The target was a bacterial SnoaL-like domain-containing protein.

Target sequence: MDANGKTTREIVERFHDAFENHRPDALDALIGEGCILENTAPAPDGARYEGRKACLDFWKDIAAPASLAFTAEEIWAGKGRGIIRWRLSWGEGEADRVRGVNILRVRDGRIVEAFGYVKG

Starting minibinder sequence: MKKMGKAAFKLLGYLIAHNFRNRVRDIILRALNGGSPDAISLDEALEEIKKETEKYVKSLLKLVEEMKEAQ

In silico complex, binder last:
């Protein structure tokens, strides 16, 4: 349970919803000061972003364009951890989509860790 | 209206290339795996690679145009 009374699942769902609904400003309330992001790209380790500002700058850019269509395949969350299985599409064909996973840590009602992986 | 920024441009460029690499690799493996139900000939592989390359170039050009429109 976080300091604001929000469950881990609520935080994780709101995080995903910001991307699916293209509402980057919704992310401001979700990201902690010491947040660490490891992106799905580039291989092999992914780009690392440290701190609230760097993570928000990155994530808002991803959430904003309607041409990046996110959907959730599955969300698991509890006890400060979350997993989002997601799809991202930017066109109609098999070459225009990927499937991925974000593994999250929530502390004090805010995301403090997000590690992303893409199939393939 | 929400526009594509630099992070989205870089990520999408990476994912377009990621998918192209995987699809070409699969074509080559199918051409080299003659016992498989999904095997293809070398001539078929050449045509599939040409088609995938055309799709890849079109996707990159579209991405660049979207970034130009965002500026």

All structures and outcomes described here were predicted by computation, and none was measured in an experiment.

The first variant carried N19I and R23Y, both in binder helix 1, and the prediction placed it far below the starting design. N19 had hydrogen bonded to the target backbone at A95 and R97, whereas isoleucine only packed against the target's W90, A95 and V98. Tyrosine at 23 kept contact with A95 but gave up arginine's salt bridge to target E94, and binder Y14 lost its hydrogen bond to the target's A43 backbone. The added packing apparently could not repay these polar losses. The starting design remained the baseline.

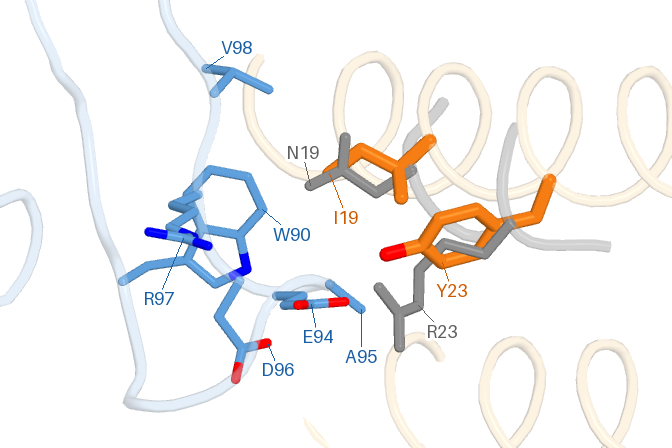
N19I and R23Y near target W90, E94, A95 and R97, with old side chains in gray, new ones in orange and target residues in blue. Here and below, any dashes link polar atoms that lie close in one sampled model; a bond that most other predictions lack is treated as absent in the text.

When G13L in helix 1 and K55A in helix 2 were modeled, the complex was stabilized. Neither position had a steady contact with the target before or after, so the interface did not explain the gain. Leucine and alanine both favor helices, and replacing a flexible glycine may have steadied the binding helix. This variant became the baseline.

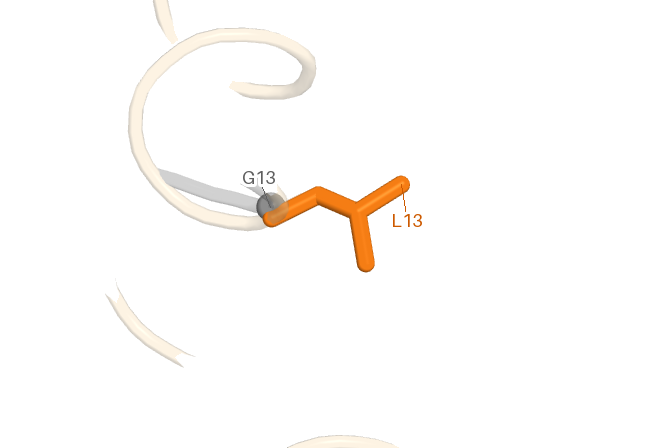
G13L, with no target residue near enough to be drawn.

Following A17T in helix 1 and K58R in helix 2, the complex was predicted to be about equally stable. Neither the old nor the new side chains engaged the target, and the substitutions were not kept.

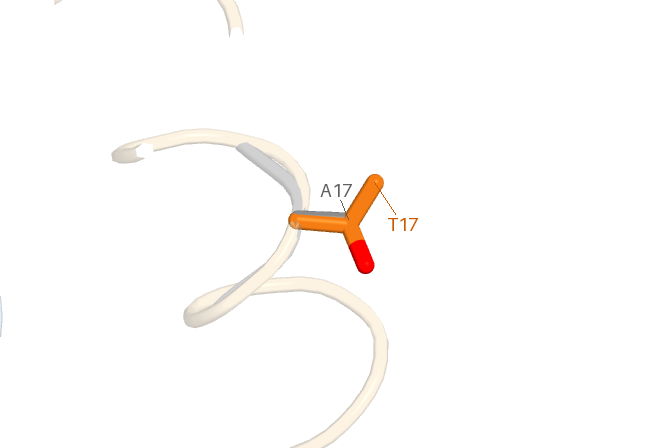
A17T, with no target residue within drawing range.

The variant combining A7F, L15Y, H18Y and K58S was predicted to bind about as strongly as the baseline. In helix 1, F7 extended its packing to target Y49 and D57, while Y15 added a hydrogen bond to target T40 and contacts with L88 and V118. Y18, however, lost histidine's hydrogen bond to the target's K119 backbone and its contact with V118. Position 58 stayed out of the interface. Gains and losses may have canceled, and the baseline stood.

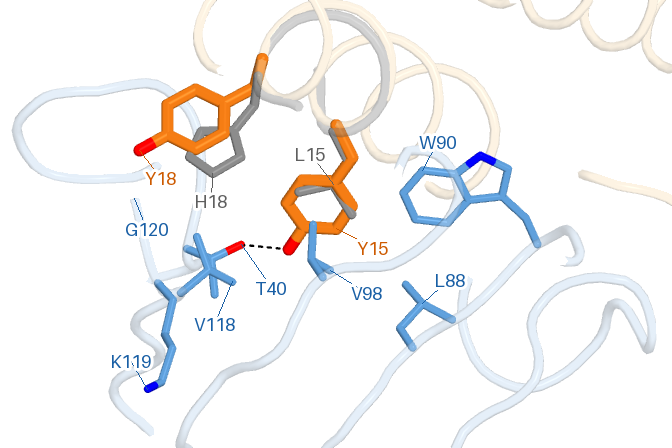
L15Y and H18Y among target T40, L88, W90, V118 and K119.

Modeling placed the variant with L12M and D43E above the baseline. Methionine, in helix 1, lay against target L68 and W90 just as leucine had, and position 43 in helix 2 made no steady contact. Elsewhere, hydrogen bonds appeared from the backbone of binder K6 to target D61 and from binder E66 to target S67. The flexible, unbranched methionine may have fitted this hydrophobic patch better, although its effect was not isolated. Both substitutions were carried forward.

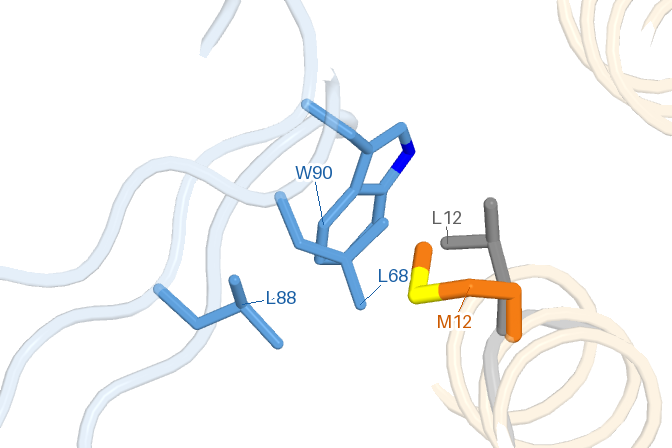
L12M beside target L68, L88 and W90.

When L11N and G34P were modeled, the complex was destabilized. N11 in helix 1 retained leucine's contact with target I62 and added a hydrogen bond to target N39, while loop position 34 stayed clear of the target. Stripping water from an amide beside a hydrophobic residue may have cost more than the bond returned, though proline could also have strained the loop. Neither was kept.

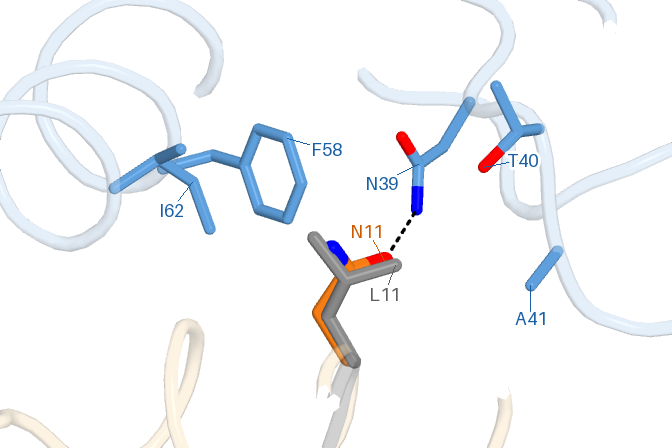
L11N near target N39, F58 and I62.

Following L11N, N22L, E52D and E66K, the predicted complex was far less stable. N11 again bonded to target N39. Farther along helix 1, L22 settled against target G120, while binder H18 lost its contact there. In helix 2, D52 lost a glancing contact with target A95, and K66 gave up the hydrogen bond to target S67. The polar residue at 11 and the missing bond were plausible contributors, and the variant was dropped.

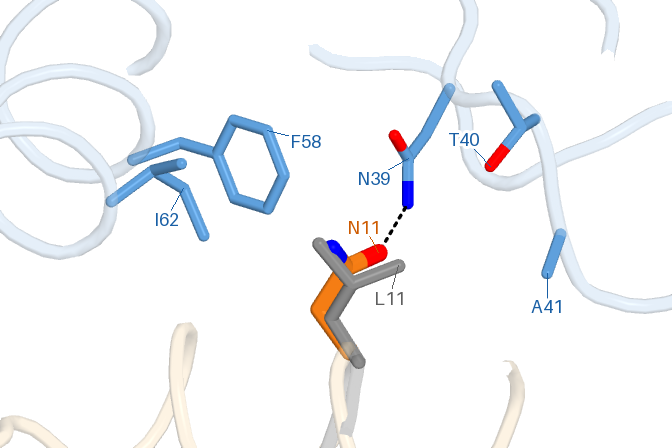
L11N with target N39, T40, A41, F58 and I62.

The variant with K3L, M12V, Y14M and R23I was predicted to be a much weaker binder than the baseline. Loop position 3 still only grazed the target, V12 still met target L68 and W90, and M14 still met target A41 and P42. The clearest loss was the salt bridge from position 23 to target E94. That loss had also accompanied the large drop in the first variant, suggesting that the charge pair mattered, but it was not tested alone. The baseline was retained.

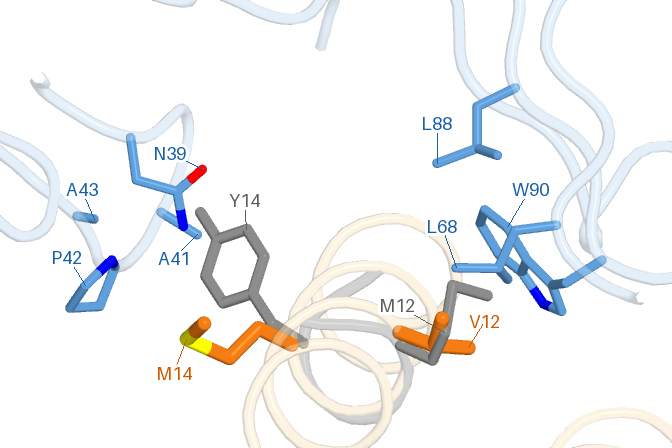
Y14M and M12V near target A41, P42, L68 and W90.

The prediction put K3M with E66S below the baseline. Position 3 remained at the fringe of the interface but lost its charge. Serine at 66, shorter than glutamate, no longer hydrogen bonded to target S67. Either change could have been responsible, and neither was kept.

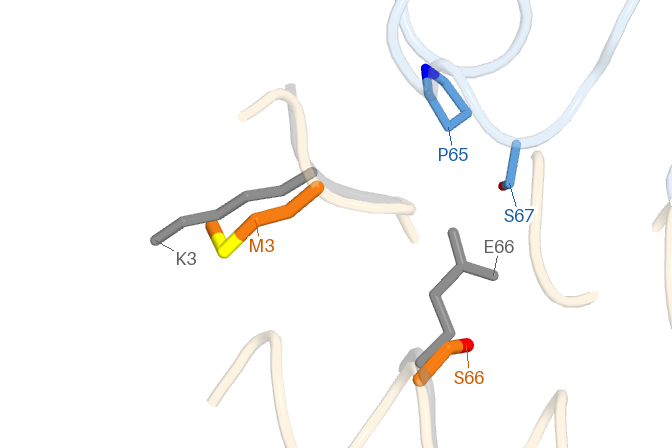
E66S and K3M with target P65 and S67.

When K2Y and H18Y were modeled, the complex was destabilized. In the binder's N-terminal loop, K2 had bonded to the backbone of target H22 and rested against H22 and A64, whereas tyrosine only brushed the target from A64 to A66. Y18 again stayed on target G120 without the bond to K119. Both tyrosines thus removed a hydrogen bond to the target backbone, perhaps with too little compensation this time. The baseline was unchanged.

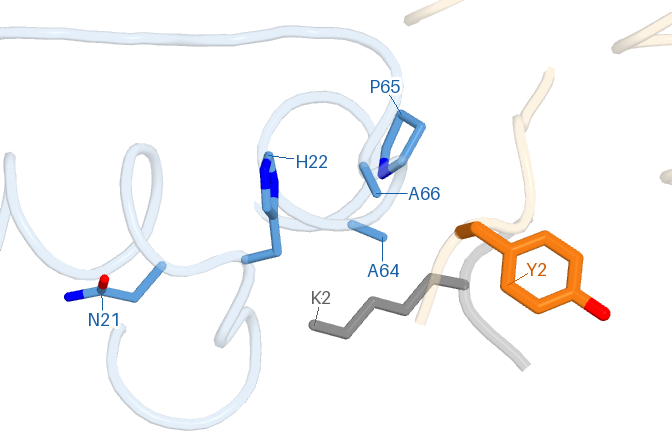
K2Y near target H22, A64, P65 and A66.

Following M12V and K62Y, the complex was computed to be less stable. Valine still touched target L68 and W90, but a short, β-branched side chain probably filled the site less well and suited the helix less. In helix 2, Y62 lost lysine's slight contact with W90, and the bond from binder E66 to target S67 disappeared. The pair was discarded.

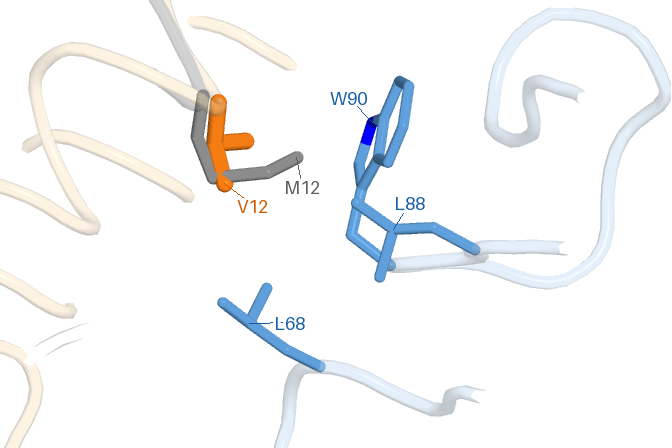
M12V beside target L68, L88 and W90.

The variant with M1G, K2N, G5R and L32A was predicted to be a stronger binder than the baseline. N2 exchanged lysine's contacts for packing and a backbone-to-backbone hydrogen bond with target A66. Where G5 had scarcely reached target D61, arginine formed a salt bridge with it and lay along A64 and P65. Binder M4 also settled on P65, although binder K6 lost its backbone bond to D61. G1 only grazed the target, and position 32 made no steady contact. A closer fit of the N-terminal loop was the likely benefit, and all four substitutions entered the baseline.

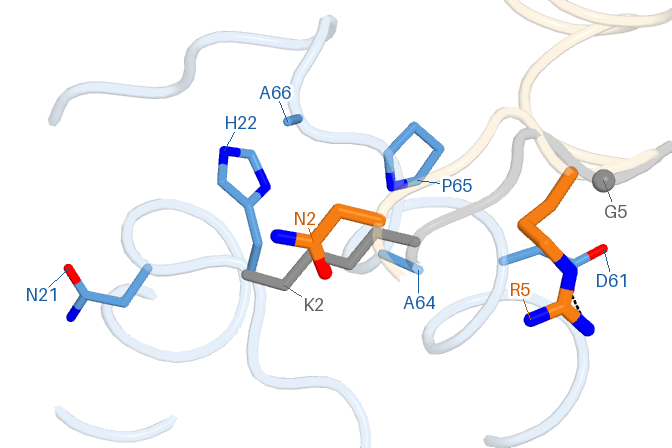
K2N and G5R near target H22, D61, A64, P65 and A66.

Modeling placed A7L with S41T roughly level with the baseline. Leucine reproduced alanine's packing against target F58 and D61 and kept the hydrogen bond to D61, which relied on backbone rather than on the binder's side chain. Loop position 41 lay outside the interface. Extra bulk at 7 seemed tolerated but unrewarded, and neither substitution was adopted.

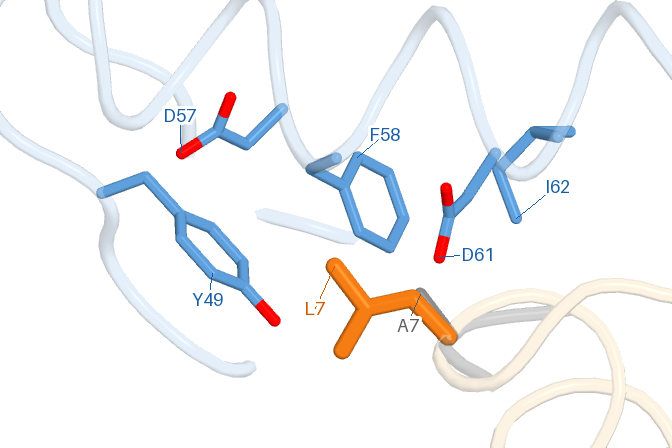
A7L near target Y49, D57, F58 and D61.

When L11N and E52D were modeled, the complex was destabilized. N11 bonded to target N39 as before, and D52 only skimmed target A95. Some packing was gained elsewhere, but binder R5 left target P65, binder L15 left target W90, and binder Y14 lost its bond to target A43. Every variant containing L11N had fallen below its baseline, suggesting that this site preferred a hydrophobic side chain. Both substitutions were dropped.

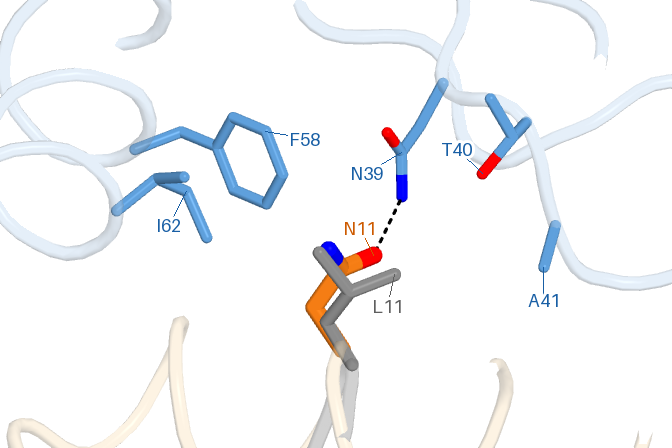
L11N alongside target N39, A41, F58 and I62.

Following K3V, R5Y, K6R and M12I, the modeled complex was far less stable. Y5 kept contact with target A64 and P65 but lost the packing and salt bridge with D61, which R6 hardly reached. V3 made no steady contact, binder N2 lost its backbone bond to target A66, and binder M4 left P65. I12 kept methionine's partners. Loosening of the N-terminal loop probably contributed, and the variant was set aside.

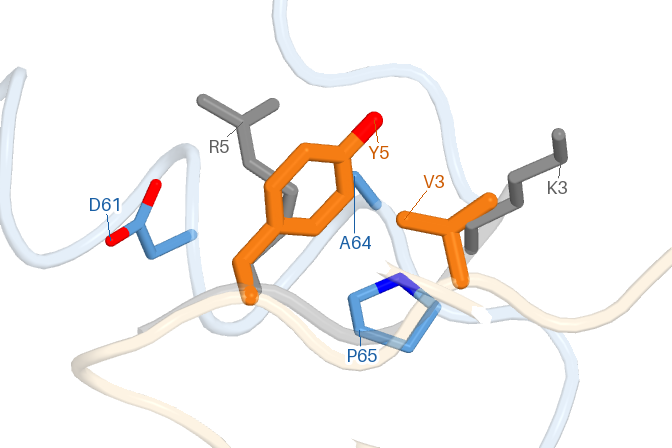
R5Y and K3V with target D61, A64 and P65.

The variant with A7L and S59G was predicted to be a weaker binder than the baseline. L7 again preserved alanine's contacts, while G59 lost a faint contact with target D96 and binder L15 came away from target W90. Because A7L had been tolerated earlier, suspicion fell on glycine, which may have loosened helix 2. The baseline stood.

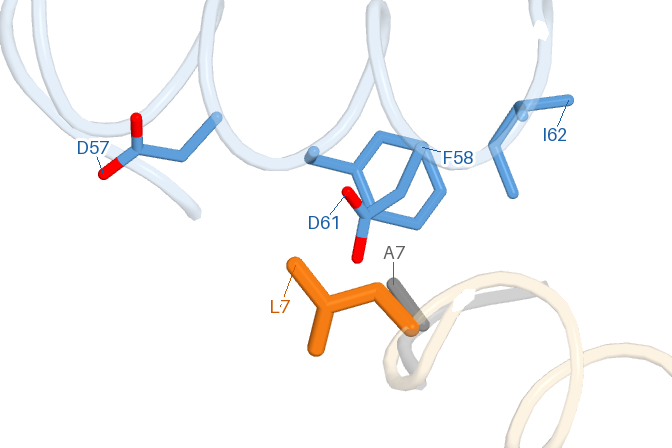
A7L beside target D57, F58, D61 and I62.

The prediction placed K3D with M12L far below the baseline, and neither was kept. Leucine still packed against target L68 and W90. D3 lost lysine's light contact with target A64 and P65, binder N2 detached from target A66, and binder M4 left P65. The charge reversal may have displaced the loop, and the return to leucine may have added to the cost.

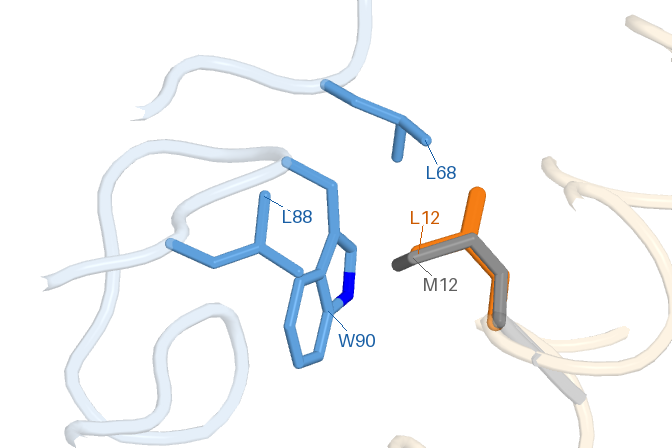
M12L beside target L68, L88 and W90.

The best design overall carried M1G, K2N, G5R, L12M, G13L, L32A, D43E and K55A. It was predicted to bind far better than the starting design, and its interface was modeled with confidence.

Final sequence: GNKMRKAAFKLMLYLIAHNFRNRVRDIILRAANGGSPDAISLEEALEEIKKETEAYVKSLLKLVEEMKEAQ

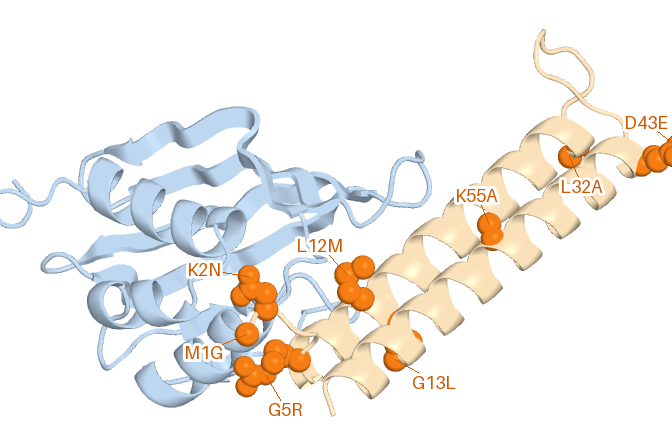
The whole final complex, with the target in pale blue, the binder in pale orange and side chains that differ from the start as orange spheres.

Taken together, the predictions favored an interface carried by binder helix 1 and the loop before it. Its center called for hydrophobic side chains: A8 and L11 against target I62, M12 against target L68 and W90, and L15 and I16 around W90. Alanine sufficed at position 7. Around this center, the favored residues made polar contacts: Y14, H18 and N19 bonded to the target backbone, and R23 paired with target E94. In the loop, the predictions favored N2 against target A66, M4 against target P65 and arginine at 5 paired with target D61.

The predictions disfavored variants that removed either arginine, put asparagine at 11, replaced methionine at 12 with a branched side chain, replaced K3 or E66, or introduced glycine into helix 2. Since substitutions always came in groups, these preferences remained inferences. New contacts alone did not ensure better predicted binding, and the favored design added its loop contacts while preserving both the hydrophobic center and the polar contacts around it.